Mutating a minibinder against a DUF7674 protein

A tryptophan on one of the target's helices offers its broad ring to a binder, at a site that also holds other aromatic rings and several acidic side chains. The target is a DUF7674 domain-containing protein from Rhodobacterales, possibly just one domain of it.

Target sequence: MYRDFRSKFPELARAADTRHVKTWDSVEDDTAFSWFESLAGVINDQMEAERQGADLALVFSYFEEKLSESDEEVVNCIDVSFVENLFWRVKPKSAVNVWPKMPNSLQKLYLNFHGRPPIED

Starting minibinder, 68 residues: PSLEELLARFDELVAIVGEDNEHVIQYKVAVENYLKNYKDESIIKSRVAFPIQILEGLAAVQRRRRNQ

In silico complex, binder last:
């Protein structure tokens, strides 16, 4: 998943690397789990700035596909590292433009953890 | 380890990394949500392991930066 994602979304991956290095000092192939937290942070920053450098619908479709075809470790990474951290410190006004782009499978993971959609309040 | 032991380790790491750290603030909320939204203790333990791993990594980063 990690290498494949970077190949398909190189600009977003570059932004995630920049964010990841600020926190963890390096990007390592065997620490890909925390990298998806950094990716969620980039997307959150883009939502707040109303600048979406990548087609988020394509990104969410990528993760939807990986949820349906991948092993438990990959599914857990998407759930706990990526989706759980999505919309952190994002205002409902900004989230309203992004939430509908998320497939039902990702929305369910978010609701299972957060109990409420990010577009309320 | 027990859920109580994991939560105690999490609190210890919060003190080490610092309560003002952005990831600490985020993962304190995450742990609170795990305890609120899940009923199964084994599921809560599995979820809490990730915030502990993140904060352990941050403590290690702080240690390296101090030694520079």
């Amino acid at each position: 998943m990690y290498r494949d994602f970077r190949s398909k979304f190189p600009e977003l991956a570059r932004a995630a690397d920049t964010r990841h290095v600020k926190t963890w000092d390096s990007v390592e192939d065997d620490t890909a789990f925390s990298w998806f937290e950094s990716l969620a942070g980039v997307i959150n920053d883009q939502m707040e700035a109303e600048r979406q450098g990548a087609d988020l619908a394509l990104v969410f479709s990528y993760f939807e596909e990986k949820l349906s075809e991948s092993d438990e470790e990959v599914v857990n990474c998407i759930d706990v590292s990526f989706v759980e951290n999505l919309f952190w410190r994002v205002k409902p006004k900004s989230a309203v433009n992004v939430w509908p782009k998320m497939p039902n499978s990702l929305q369910k993971l978010y609701l299972n953890f957060h109990g409420r959609p990010p577009i309320e309040d | 380890p027990s859920l109580e032991e994991l939560l105690a380790r999490f609190d210890e790491l919060v003190a080490i990394v610092g309560e003002d750290n952005e990831h600490v603030i985020q993962y304190k909320v995450a742990v609170e949500n795990y305890l609120k939204n899940y009923k199964d203790e084994s599921i809560i333990k599995s979820r809490v392991a990730f915030p502990i791993q993140i904060l352990e990594g941050l403590a290690a980063v702080q240690r390296r930066r101090r030694n520079q």

All structures here are computed, so every effect on binding is a prediction and not a measurement. The binder's third helix lies against that tryptophan, W24, while its second runs past the target's E37, N85, W88 and F113. The starting design is our first running best.

1. The binder's Y27, in helix 2, hydrogen-bonds to the target's E37 and N85 and rests against E37. Is Y27->L an upgrade or a downgrade? A large predicted upgrade, and it becomes the running best. L27 makes no lasting contact, but binder Y38 gains contact with target N112, while binder F50 leaves target S81. Perhaps the bulky tyrosine costs more in fit than its hydrogen bonds repay.

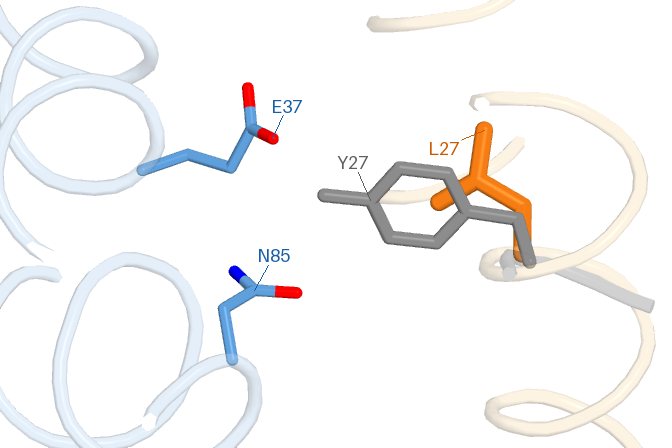
Y27->L near target E37 and N85, with the old side chain gray, the new one orange and target residues blue. Here and below, any dashes link polar atoms that lie close in one sampled model; the text follows the consensus of the predictions, so the two can differ.

2. Further along helix 2, N33 leans on the target's F113. What should we expect of N33->Q? Probably much weaker binding, so N33 stays. Glutamine still touches F113, but binder Y38 loses both N112 and F113, suggesting that the extra methylene disturbs the neighboring packing.

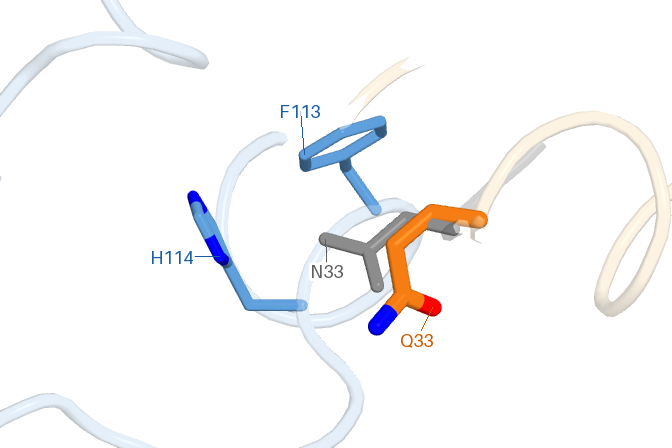
N33->Q beside target F113 and H114.

3. The binder's loop residue Y38 covers target N112 and F113, and its L58, in helix 3, meets W24. After Y38->F + L58->G, how well does it bind? Probably far less well, and no reliable bound arrangement emerges. Glycine removes packing and tends to loosen helices, though the missing tyrosine hydroxyl may also matter.

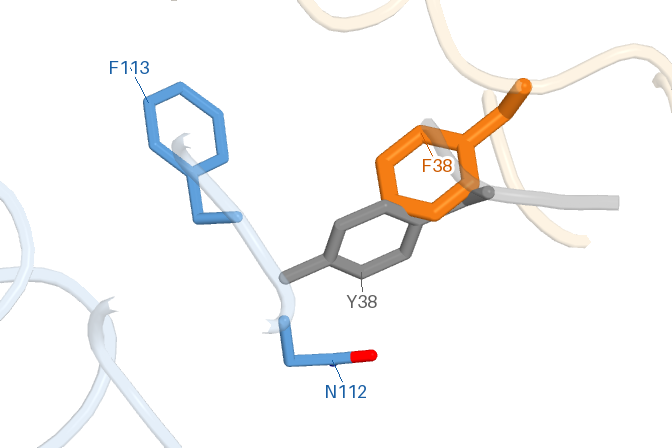
Y38->F beside target N112 and F113.

4. In helix 2, Y34 hydrogen-bonds to target E84 and lies against it and F113; in helix 3, F50 touches target F33, N76 and V80. Would Y34->D + F50->Y strengthen the grip? No, the predicted grip is much weaker, with no convincing placement. Aspartate may be repelled by E84, but this variant alone cannot separate the mutations.

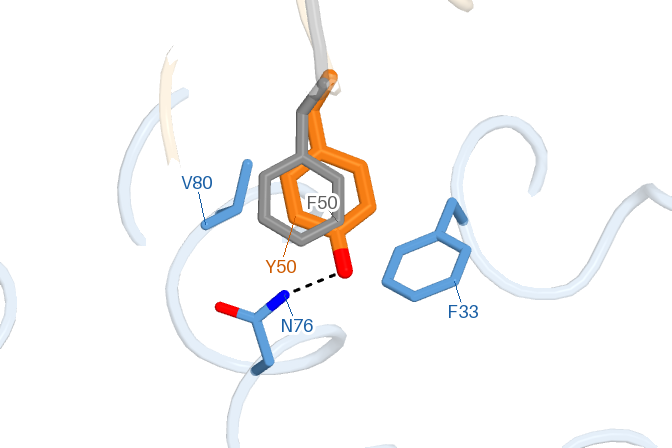
F50->Y among target F33, N76 and V80.

5. E22, in helix 2, hydrogen-bonds to target W88 and forms a salt bridge with R89, while binder L58 touches W24. Does E22->H + L58->A bind less or more avidly than the running best? Far less avidly, by prediction, and its contacts are uncertain. Losing the negative charge, shrinking the leucine, or both could be responsible.

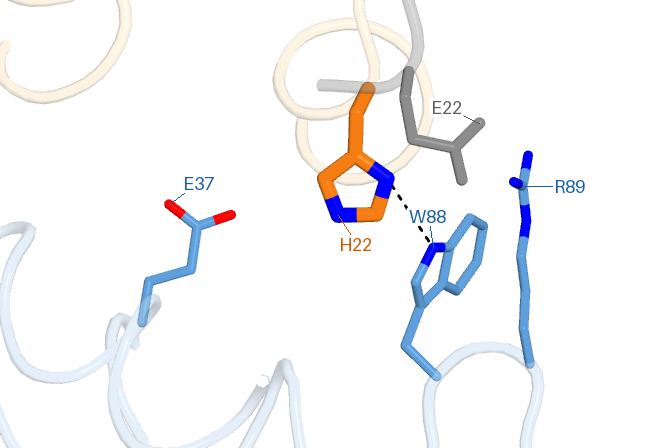
E22->H with target E37, W88 and R89.

6. Binder E22 pairs with target R89, while R65, in helix 3, pairs with target D25 and hydrogen-bonds to the backbone of K22. Is E22->M + R65->E a step up or down? A long step down in modelled binding, without a dependable pose. Neither salt bridge can survive, and the new glutamate may repel D25.

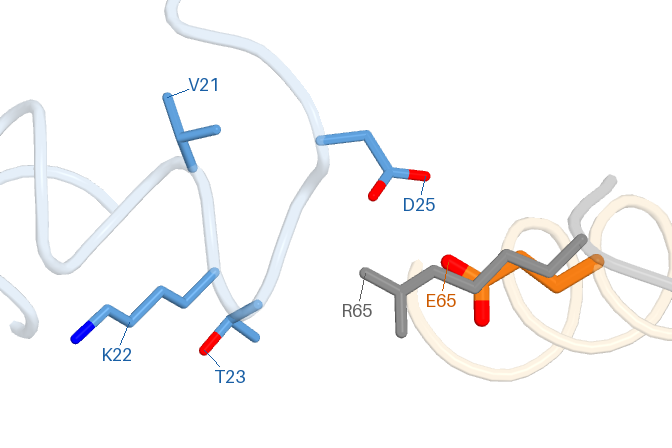
R65->E laid onto the earlier design's pose, near target V21, K22, T23 and D25.

7. Return to binder Y34, against target E84 and F113. What is the expected outcome of Y34->R? Binding is likely to be greatly impaired, and the binder finds no clear seat. Arginine could in principle pair with E84, but charge apparently cannot replace the tyrosine's ring and hydroxyl.

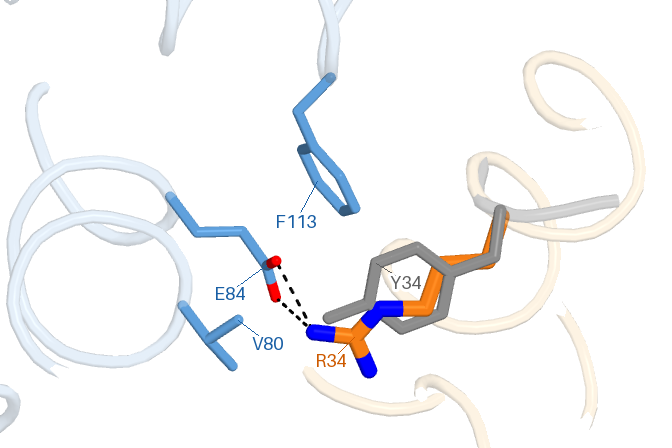
Y34->R with target V80, E84 and F113.

8. Q26, in helix 2, hydrogen-bonds to target N85 and rests on W88; V61, in helix 3, touches target W24. How well does the binder hold after Q26->L + V61->M? Probably much less well, with its position unresolved. Leucine cannot make that hydrogen bond, and methionine may crowd W24; either could explain the loss.

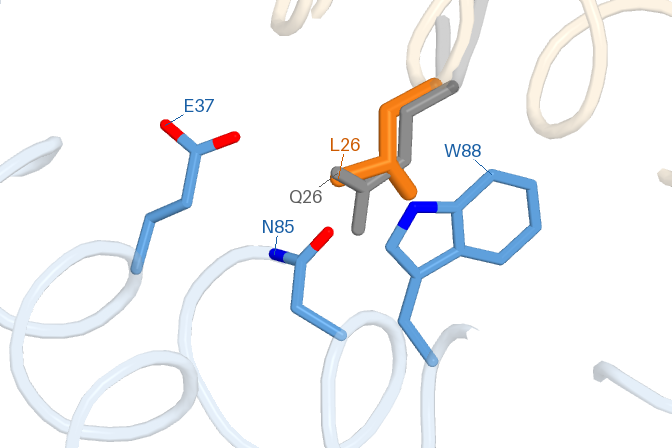
Q26->L near target E37, N85 and W88.

9. Binder E22 reaches both W88 and R89 on the target. Would E22->D tighten the hold? No, it is predicted to loosen it. The salt bridge to R89 survives, but the hydrogen bond to W88 goes, plausibly because aspartate is too short to serve both partners.

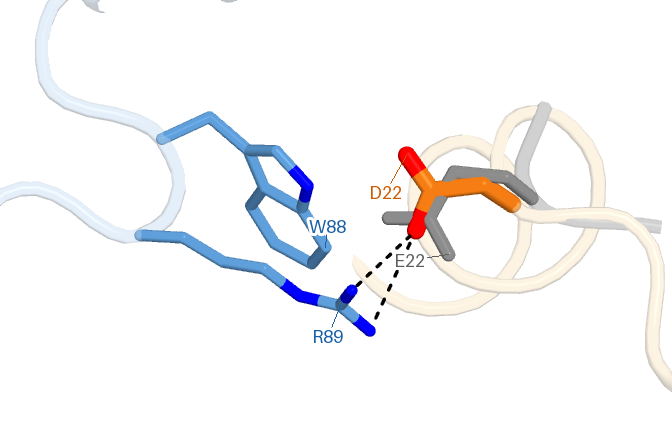
E22->D beside target W88 and R89.

10. H23, in helix 2, sits against target T23, while R64, in helix 3, only grazes target W24 and D25. Is H23->K + R64->I less or more avid than the running best? Less avid, as computed. K23 exchanges T23 for packing and a salt bridge with target E37, and I64 holds nothing steadily. The new charge pair seemingly fails to cover what the two mutations give up.

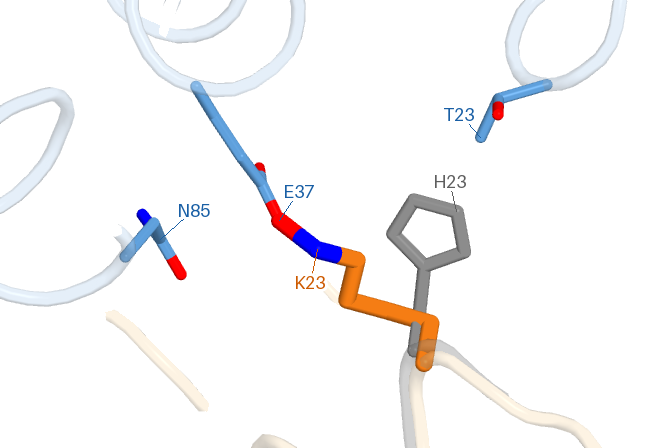
H23->K with target T23, E37 and N85.

11. In the binder's loop, Y38 lies over target N112 and F113. Is Y38->M an upgrade or a downgrade? A predicted downgrade. Methionine merely brushes N112, although binder R47 gains a salt bridge with target E84. A flat ring probably covers this patch better than a flexible chain.

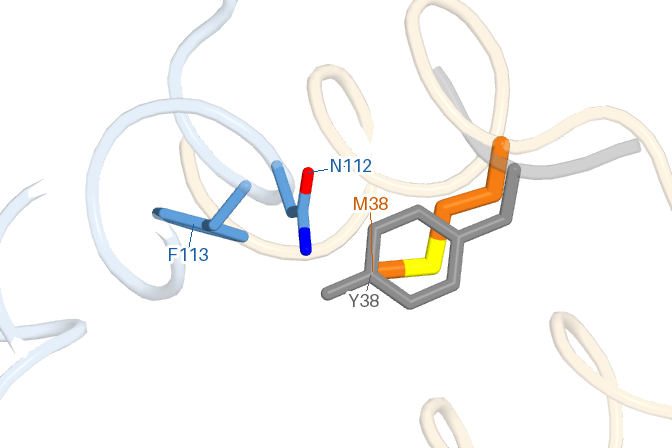
Y38->M beside target N112 and F113.

12. Binder Y34 offers a hydrogen bond to target E84 and packing to E84 and F113. What should we expect from Y34->D alone? Likely a severe loss of binding, with no trustworthy pose. This mutation is thus enough to account for variant 4. Since both charges fare badly here, the position appears to need the tyrosine's shape and chemistry.

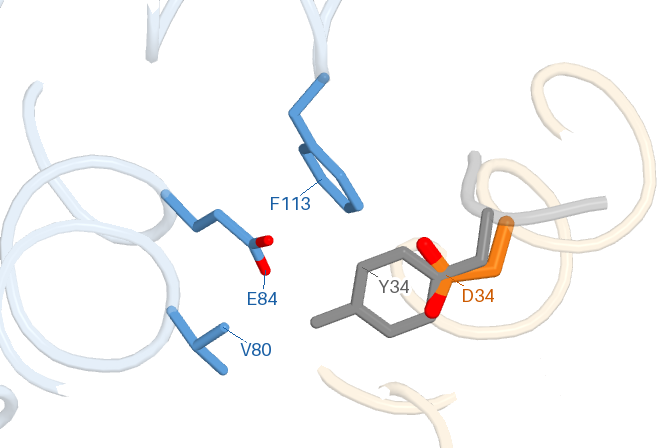
Y34->D with target V80, E84 and F113.

13. I54 and L58, a turn apart on helix 3, both press on target W24. After I54->L + L58->A, how good is binding? Probably far poorer, and the complex is ill defined. Every variant that shrinks L58 fares badly, hinting that its bulk matters, but each carries a second mutation.

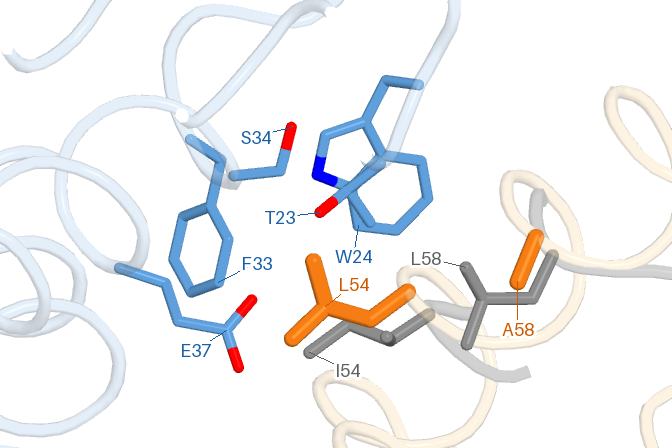
I54->L + L58->A near target T23, W24, F33, S34 and E37.

14. Binder F50 nestles among target F33, N76 and V80, and binder I54 meets W24. Would F50->Y + I54->F strengthen the grip? Yes, the predicted grip is stronger, and both join L27 in the running best. Y50 keeps F33 and V80 and hydrogen-bonds to N76, while F54 spans W24 and E37. The hydroxyl, the broader side chain at 54, or both may help.

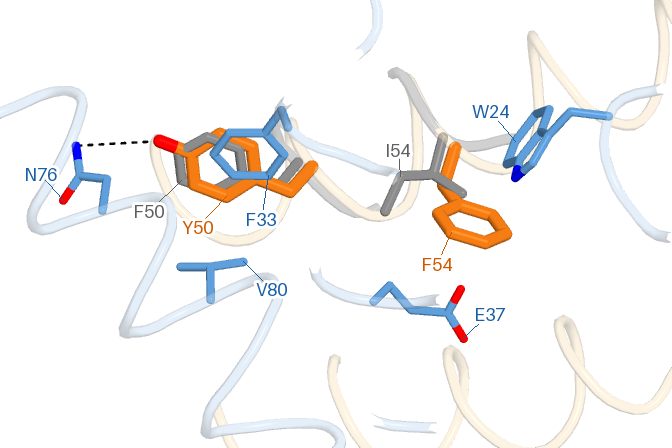
F50->Y + I54->F with target W24, F33, E37, N76 and V80.

15. D11, in helix 1, has no stable target contact, whereas binder F54 lies on W24 and E37. Does D11->N + F54->P bind less or more avidly? Much less avidly in the prediction, with no credible docking. Proline removes the ring and tends to break helices, making it the likelier cause, though it is not tested alone.

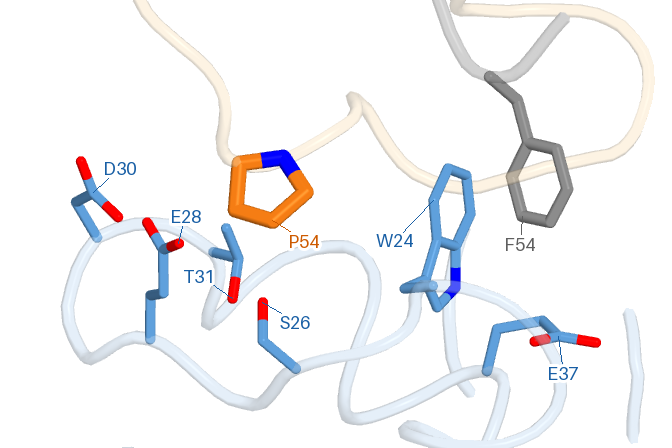
F54->P laid onto the earlier design's pose, with target residues including W24 and E37.

16. Binder L27 has no steady partner, and binder F54 touches target W24 and E37. Is L27->K + F54->Y an upgrade or a downgrade? An expected upgrade, and both mutations are kept. K27 forms a salt bridge with E37, while Y54 retains the ring's contacts. A slender lysine may reach E37 without tyrosine's bulk at position 27, but neither mutation can take sole credit.

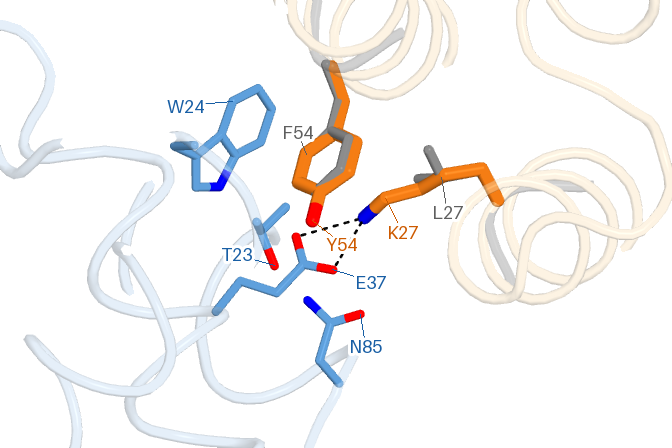
L27->K + F54->Y near target T23, W24, E37 and N85.

The best design overall is variant 16, which differs from the start by Y27->K + F50->Y + I54->Y and is predicted to bind far better.

Final sequence: PSLEELLARFDELVAIVGEDNEHVIQKKVAVENYLKNYKDESIIKSRVAYPIQYLEGLAAVQRRRRNQ

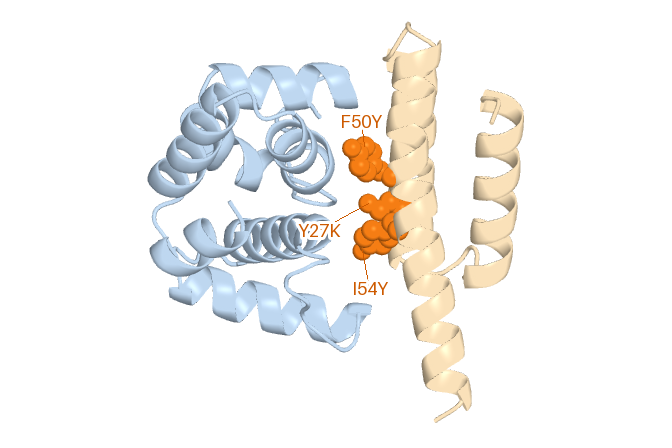
The whole final complex, with the target pale blue, the binder pale orange and side chains that differ from the start as orange spheres.

What, then, does this target want? On helix 3, the predictions favor an aromatic ring at 54 and hydrophobic L58 and V61 against target W24, with tyrosine at 50 against F33 and V80, although its hydrogen bond to N76 does not persist in the final model. Binder R47 pairs with target D79, and binder R64 and R65 with D25.

On helix 2 and the following loop, they favor Q26 at target N85 and W88, lysine at 27 facing target E37, and tyrosines at 34 and 38 around target F113, with Y34 also bonding to E84. Glutamate beats aspartate at 22, though it is not among the final contacts. They disfavor tyrosine at 27, glutamine at 33, a charge at 34 and methionine at 38. On the weaker evidence of paired mutations, they also argue against proline at 54, a small residue at 58 and a reversed charge at 65.